The target is a saccharopine dehydrogenase NADP binding domain-containing protein from Pseudonocardiales, possibly a single domain of it.

Target sequence: MLFGATGYTGGRTAEALVGRGVRPVLAGRDAARLAALGERLGCPTATADVTDVASVGGLVGPDDVLVTTVGPFARLGGAALAAAVSAGATYLDSTGEPPFVREVFELQGPAAERSGARLLTAFGHDYVPGVLAGALALREAGERAARVDVGYFLSGRGRWFSRGTVTSLIGIAGSPGHTLRHGAVRTENAGARLRTYEVDGRPRPGVSIGGVEQFALPRLQPGLRTVDVHLGWFGALSSAVHATSRLPAPPAPLLGVLGVLAGRLPRDPSAEALAGCRSHVVAEVFDDYGTLLARTCLTAPDPYALTADLLAWGAARALSHGVTGTGALDPVGAFGLDTLREGAASAGLTSP

Starting sequence of the 85-residue minibinder: LEPLYAILERQLEAVRERTDDPEILSIHEDYSEAGKAIIAAAPDPESQRHTLAYVIVAMRFLYLVFFGDVGDPDQLKADEEKAEQ

Co-folded model of the target and the binder:
Amino acid sequence: MLFGATGYTGGRTAEALVGRGVRPVLAGRDAARLAALGERLGCPTATADVTDVASVGGLVGPDDVLVTTVGPFARLGGAALAAAVSAGATYLDSTGEPPFVREVFELQGPAAERSGARLLTAFGHDYVPGVLAGALALREAGERAARVDVGYFLSGRGRWFSRGTVTSLIGIAGSPGHTLRHGAVRTENAGARLRTYEVDGRPRPGVSIGGVEQFALPRLQPGLRTVDVHLGWFGALSSAVHATSRLPAPPAPLLGVLGVLAGRLPRDPSAEALAGCRSHVVAEVFDDYGTLLARTCLTAPDPYALTADLLAWGAARALSHGVTGTGALDPVGAFGLDTLREGAASAGLTSP
Amino acid sequence: LEPLYAILERQLEAVRERTDDPEILSIHEDYSEAGKAIIAAAPDPESQRHTLAYVIVAMRFLYLVFFGDVGDPDQLKADEEKAEQ
């Protein structure tokens, strides 16, 4: 089952699933748009409200895979997540929002372990590449590994942001984030840390953000003390974003104005900008003394293509072979490192 | 505050130099006007400074969203340092 197929990310996800031999039930509120899309793709449709637990719960059972691309997830994602947990279903989403990721791992994970549900939150460009790159670097580094830094970067020009991405970033600015410090997940504002990476021989700044990596990588290496994730989308603006992270939260009226103005943005990114766009992810592993033990770099097409293909691969693989474990799952634990690496490669995420 | 409001005007001029599209221009102009109103409504000078810093950063982010870059990095850095004061 796929929620959000009439949206930008959801439409690309539906097509990627069909390309992998899956015919998802396309679910949502707009029956006419769904019917047109379902006819074009050869997929069944269902009218449902992704924000209504009973609506979603009536459509999924323990053997089903639920995929949702309907954000902002902090506001709109809770009902589908709760329904998947209650049904004991397999769940994937496209969130990049730290508060939602943390809710899945800390609040819904225990309930999912009891129900048999399998939760794969943020199974897209944010944050599968960082978990994969981090896991590969940890395997090379061995038991001395104490710290992992992960950075996400883009190359290319023009208007690559979707309206949905801008809306999510506004929500992130108004919400507490997380990181891993001293072996424990801690609350930390997005942007609280700033680090420069070398990407393709060029210095690239990144600001800290909570992701899946802070939950996933300690499961692979329990001795890890620190996991920092950095978002390198802001270029020279990164230092200013970092500086504001030390201030009190933005005033609610300001967030409101940003939200109204975000609604005036084009829904879709520029196709021209996306055609020239490359994603990069870098993972660096250090010992207790700050010595670099290992480094992994992965590249991919634009973030939206990568998200669609990863969600499609993850859902198709879960349908055909299942996943390992229950509760809130990291991608490596759910599929195994080698299987995940191969699946990610089929989605275009590879070594340079 | 008056030198810091000059930063907002410079940001609007940077947008005008980059595009003639009335929709893009009106989004930035509307945001600048609303931001100034929110800054003026802040309860004390420290809150005004904090709000102004957010407004400046958000305007530059809107520029980044539409144009894929941040414009003049040296001017950006200078404005950020002034706003932090």
């Amino acid at each position: 089952m796929l929620f959000g197929a009439t949206g930008y990310t959801g439409g690309r996800t539906a097509e990627a699933l069909v390309g992998r031999g899956v015919r998802p039930v396309l679910a949502g509120r707009d029956a006419a748009r769904l019917a047109a899309l379902g006819e074009r793709l050869g997929c069944p449709t269902a009218t449902a409200d992704v924000t209504d637990v009973a609506s979603v719960g009536g459509l999924v059972g323990p053997d089903d895979v639920l995929v949702t691309t309907v954000g902002p997830f902090a506001r709109l994602g809770g009902a589908a997540l709760a329904a998947a947990v209650s049904a004991g279903a397999t769940y994937l989403d496209s969130t990049g929002e730290p508060p939602f990721v943390r809710e899945v791992f800390e609040l819904q994970g225990p309930a999912a372990e009891r129900s048999g549900a399998r939760l794969l939150t943020a199974f897209g460009h944010d944050y599968v590449p960082g978990v994969l790159a981090g896991a590969l670097a940890l395997r090379e580094a061995g038991e001395r590994a104490a710290r992992v830094d992960v950075g996400y970067f883009l190359s290319g020009r023009g208007r690559w942001f979707s309206r949905g991405t801008v809306t999510s970033l506004i929500g992130i600015a108004g919400s507490p984030g997380h990181t891993l410090r001293h072996g424990a997940v801690r609350t930390e504002n997005a942007g609280a840390r700033l680090r420069t990476y070398e990407v393709d021989g060029r210095p690239r700044p990144g600001v800290s953000i909570g992701g899946v990596e802070q939950f996933a990588l300690p499961r692979l290496q329990p001795g890890l003390r620190t996991v920092d994730v950095h978002l390198g989308w802001f270029g020279a603006l990164s230092s200013a974003v970092h500086a504001t992270s030390r201030l009190p939260a933005p005033p609610a009226p300001l967030l409101g104005v940003l939200g109204v103005l975000a609604g005036r943005l084009p829904r879709d990114p520029s196709a021209e900008a996306l055609a020239g766009c490359r994603s990069h992810v870098v993972a660096e592993v250090f010992d207790d003394y700050g010595t670099l033990l290992a480094r992994t770099c992965l590249t991919a097409p634009d973030p939206y293509a990568l998200t669609a293909d990863l969600l499609a691969w993850g859902a198709a693989r879960a349908l055909s072979h299942g996943v390992t474990g229950t509760g809130a799952l990291d991608p490596v634990g759910a599929f195994g490192l080698d299987t995940l690496r191969e699946g990610a490669a089929s989605a275009g995420l590879t070594s340079p | 505050l008056e030198p810091l409001y000059a930063i907002l005007e410079r940001q609007l001029e940077a947008v005008r130099e980059r595009t003639d599209d009335p929709e893009i221009l009106s989004i930035h102009e509307d945001y600048s006007e609303a931001g100034k109103a929110i800054i003026a409504a802040a309860p004390d000078p420290e809150s005004q400074r904090h709000t102004l810093a957010y407004v400046i950063v958000a305007m530059r982010f809107l520029y980044l969203v539409f144009f894929g870059d941040v414009g003049d990095p040296d001017q950006l850095k200078a404005d950020e340092e002034k706003a932090e004061q």

The site spans target helices and loops, including F161, F234, a stretch from A236 to L261, and the charged R264. Below, residues numbered up to 85 are the binder's, and all higher numbers are the target's. Every structure and binding outcome here is computed, and none is measured. Each round mutates the parent sequence, meaning the best design so far.

## Round 1

What does Y54W/V70L do to the starting design?

Predicted binding stays about the same, and the parent sequence is kept. W54, on binder helix 3, retains a hydrogen bond to the target's P248 backbone but loses the one to T244 and some packing. L70, in a loop, adds contact with L237. The two effects may offset each other.

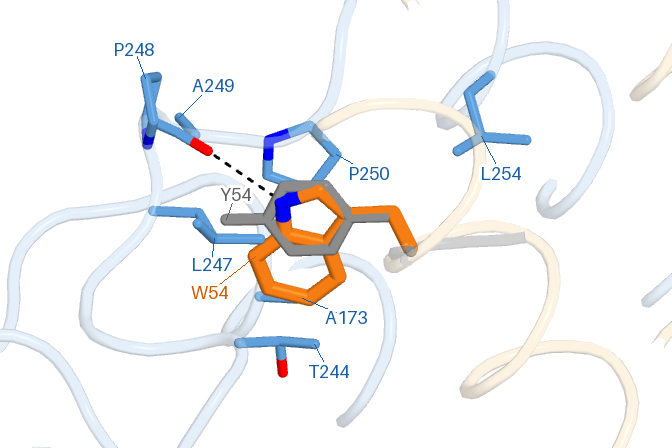
Y54W near target T244, P248 and P250, with the old side chain gray, the new one orange and target residues blue. Throughout, dashed lines are the polar contacts of just the one model drawn; the text goes by what most predictions agree on, which may be fewer bonds.

## Round 2

How does I27W/H50L fare?

It is predicted to bind worse and is dropped. On helix 2, W27 adds a hydrogen bond to the target's L261 backbone and reaches L265, while L50 touches L247 and P248 as histidine did. Losses elsewhere, including binder E23's salt bridge to R264, may outweigh the gains, but neither mutation can be blamed alone.

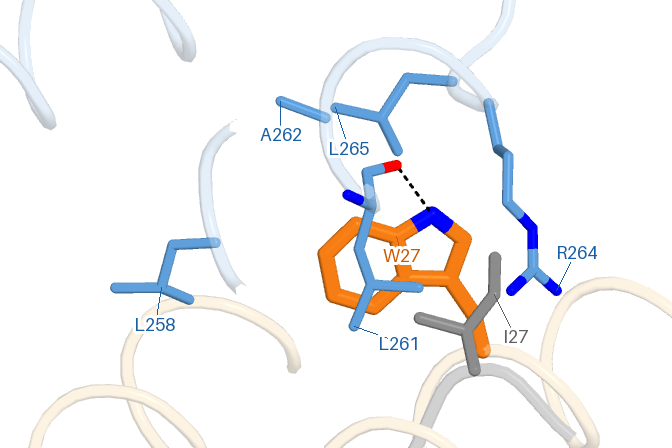
I27W beside target L261, R264 and L265.

## Round 3

What follows from Y54H/E84L?

This pair is predicted to bind better and joins the parent sequence. H54 keeps the hydrogen bond to the target's P248 backbone, though it touches less than tyrosine did. On helix 4, L84 rests against A243, which glutamate only grazed. A nonpolar side chain plausibly suits that alanine, but the mutations' contributions cannot be separated.

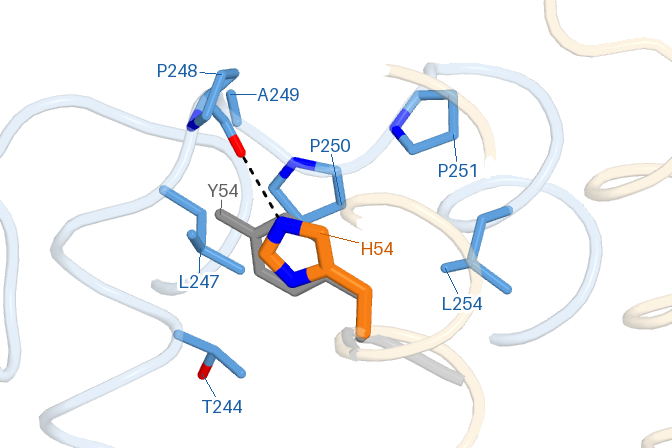
Y54H among target T244, P248, A249 and P250.

## Round 4

Does L64A/G68E change anything?

The variant is predicted to bind worse, so the parent sequence stands. Alanine is too short to keep leucine's contact with target F234, and binder V65 loses V166. E68 now lies against G158. Lost hydrophobic packing is a likely cause, although replacing a flexible loop glycine could also matter.

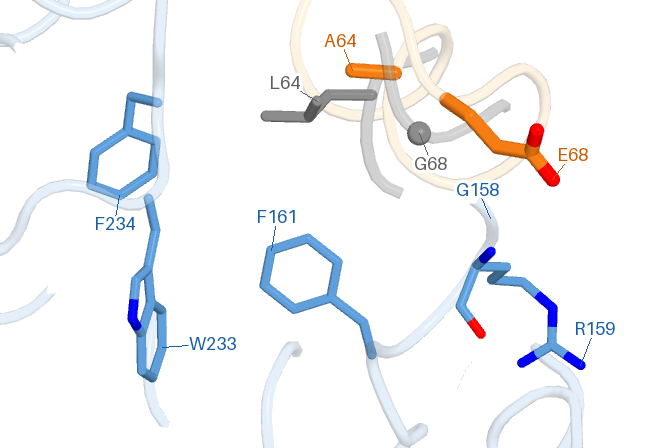
L64A/G68E with target G158, F161 and F234.

## Round 5

How does V57M/L64W compare?

It is predicted to bind about equally well and is not kept. W64 extends beyond target F234 to F161, W233 and L237, whereas M57 gives up most of valine's packing against A240, V241 and T244. A gain in one place may cancel a loss in the other.

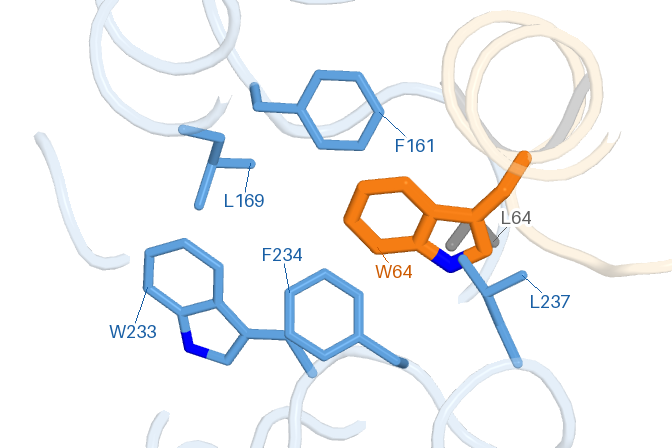
L64W near target F161, W233, F234 and L237.

## Round 6

What is the effect of I27V/F61Y?

Worse binding is predicted, and both mutations are discarded. V27 still touches target R264, but Y61 keeps only F234 of phenylalanine's partners, losing F161 and L169. Tyrosine's hydroxyl may be poorly accommodated in this nonpolar cluster.

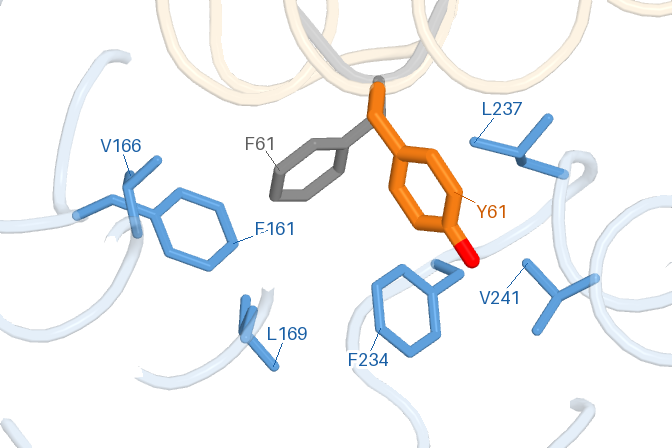
F61Y among target F161, L169 and F234.

## Round 7

What happens with F61Y/L64I?

This combination is predicted to bind far worse and is set aside. Y61 again loses target F161 and L169, though it reaches V241, and I64 trades F234 for L237. Disturbing two neighbors on the same aromatic patch may compound the cost, but tyrosine's own share is not isolated.

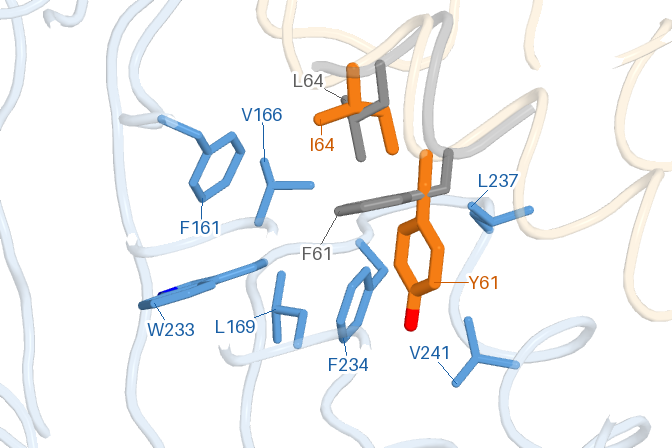
F61Y/L64I with target F161, L169, F234, L237 and V241.

## Round 8

What does a charge do in F66K?

Predicted binding hardly moves, and F66 stays. Lysine gives up packing against target L265 and sits near the likewise positive R159. Both changes look unfavorable, so the contacts do not readily explain the tolerance.

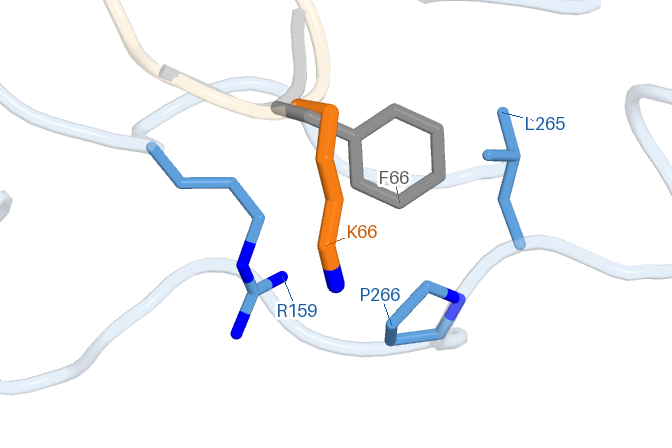
F66K near target R159 and L265.

## Round 9

How does the design respond to F61I?

It is predicted to bind much as before, leaving the parent sequence unchanged. Isoleucine keeps target F234 while losing F161 and L169. Tyrosine loses those contacts too, so their loss alone seems insufficient to explain rounds 6 and 7. Staying nonpolar may matter more.

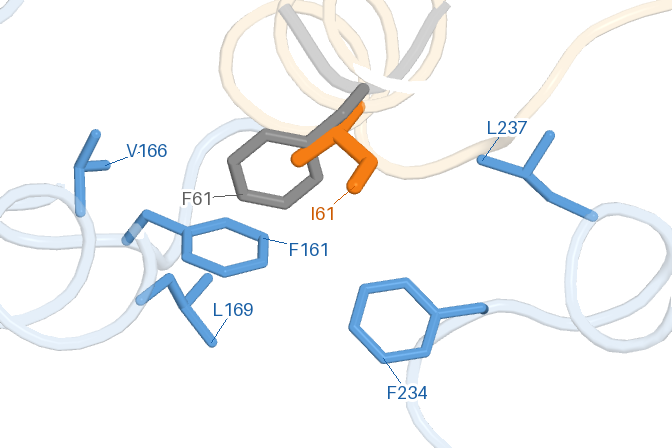
F61I among target F161, L169 and F234.

## Round 10

What comes of Y31L?

The design is predicted to bind better, and L31 enters the parent sequence. On helix 2, leucine keeps tyrosine's contacts with target L258 and L261 but loses L254. No new contact explains the gain, although a smaller, wholly nonpolar side chain may fit this leucine-rich helix more comfortably.

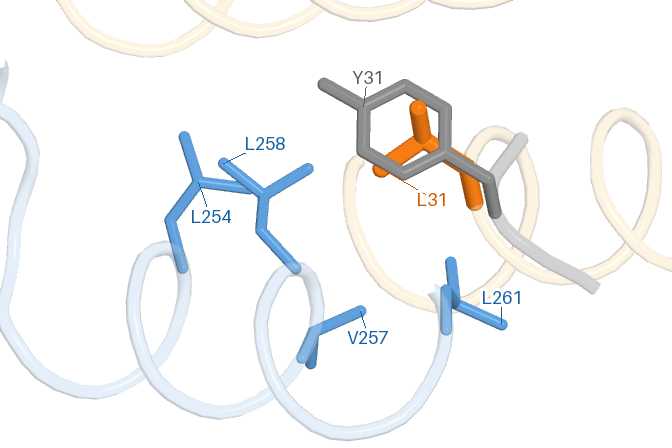
Y31L beside target L254, V257, L258 and L261.

## Round 11

Does F66I make a difference?

Little change in binding is predicted, so it is not adopted. Isoleucine meets target L265 just as phenylalanine does, suggesting that this end of helix 3 needs no aromatic ring.

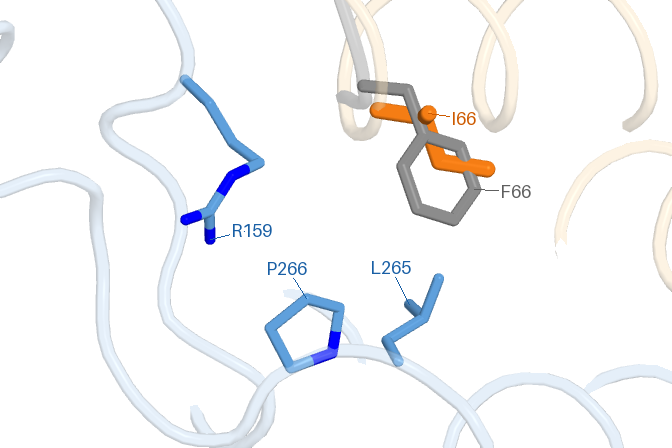
F66I near target R159, L265 and P266.

## Round 12

How does I27V fare on its own?

It is predicted to bind like the parent sequence, which is retained. The shorter valine loses target L261 but stays against R264. This points toward F61Y as the liability in round 6, although the parent sequence has since changed.

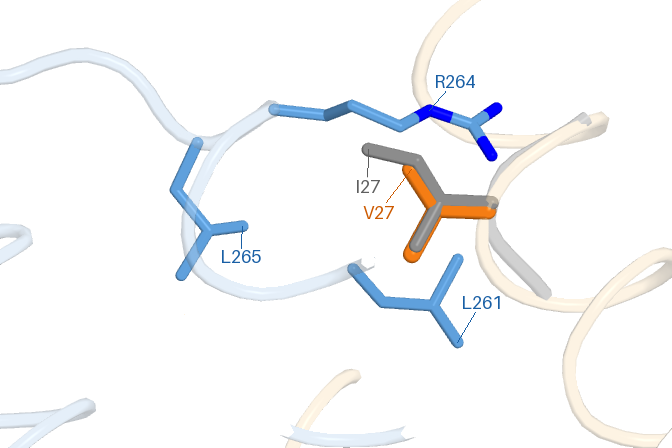
I27V beside target L261 and R264.

## Round 13

What results from E23Q/F61L?

Predicted binding is about level, and neither mutation is kept. Q23 loses the salt bridge to target R264. L61 holds F234 and gains L237 while releasing F161, V166 and L169. The salt bridge appears dispensable, and position 61 again seems to accept an aliphatic side chain.

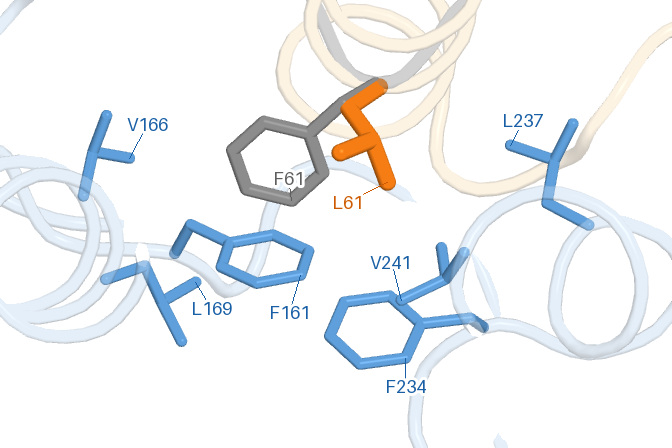
F61L among target F161, F234 and L237.

## Round 14

What does the polar mutation I27S do?

The variant is predicted to bind about as well, and I27 remains. Serine only brushes isoleucine's partners, target L261 and R264, and binder E23 and S26 lose their polar links to R264. These contacts apparently contribute little.

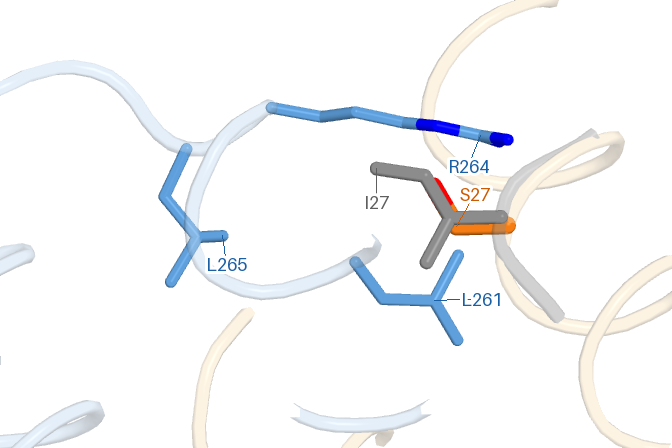
I27S near target L261, R264 and L265.

## Round 15

Where does F66L leave the design?

Binding is predicted to be essentially unchanged, and the parent sequence holds. Leucine preserves the contact with target L265. Together with lysine and isoleucine, it suggests that position 66 is permissive.

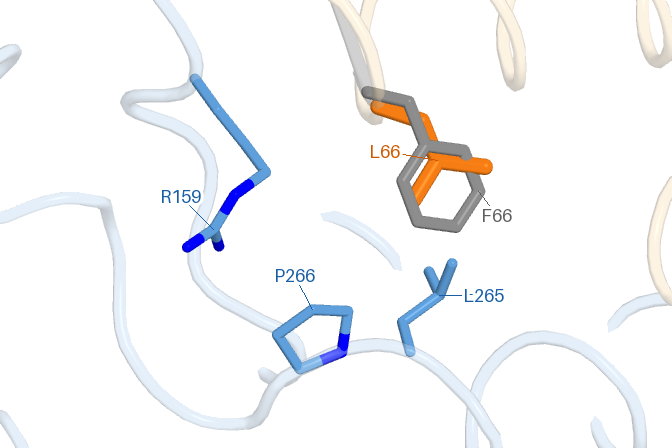
F66L beside target R159 and L265.

## Round 16

What is the outcome of E80L?

It is predicted to bind better and is carried forward. On helix 4, glutamate's hydrogen bond to target S239 gives way to leucine packing against A240. Binder F61 and V70 also gain L237, and P73 gains A236, while I27 and L64 each lose some packing. Removing the charge may let this helix settle onto a mostly nonpolar surface.

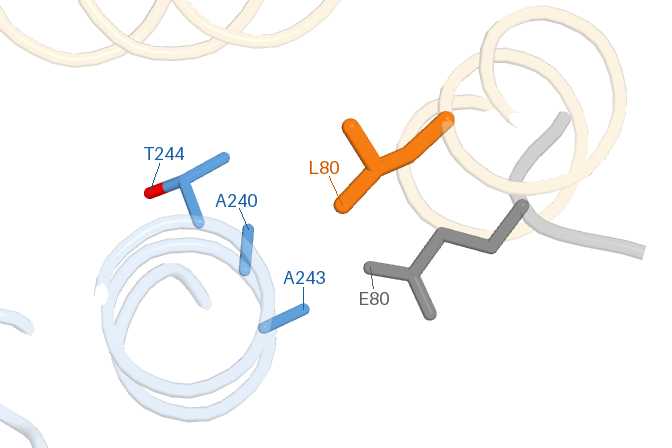
E80L near target A240, A243 and T244, with the old binder laid onto the new pose.

## The best design

The best design carries Y31L/Y54H/E80L/E84L and is predicted to bind far better than the start, with a confidently modelled interface.

Final sequence: LEPLYAILERQLEAVRERTDDPEILSIHEDLSEAGKAIIAAAPDPESQRHTLAHVIVAMRFLYLVFFGDVGDPDQLKADLEKALQ

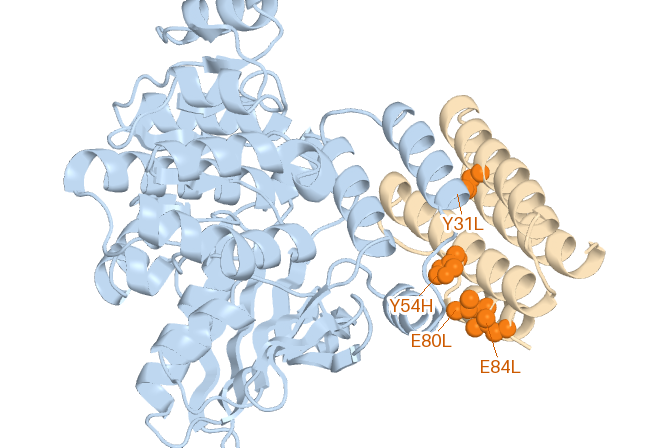
The final complex, with the target pale blue, the binder pale orange and side chains that differ from the start as orange spheres.

## What this target wants

The predictions favor a broad nonpolar face across three binder helices. The clearest evidence supports leucine at 31, against target L258 and L261, and at 80, against A240. H54, hydrogen bonded to the P248 backbone, and L84, which ends up against L247, are supported only as a pair.

Around target F234, the predictions favor hydrophobic side chains at binder positions 61 and 64. Phenylalanine, isoleucine or leucine appears acceptable at 61, and leucine or perhaps tryptophan at 64. Binder S26 and D30 supply polar contacts to R264, though neither is varied. Position 66 tolerates several chemistries, and 27 tolerates smaller residues.

The predictions argue against tyrosine at 61, especially with I64, and against L64A/G68E and I27W/H50L, with the caution that each of these warnings rests on paired mutations.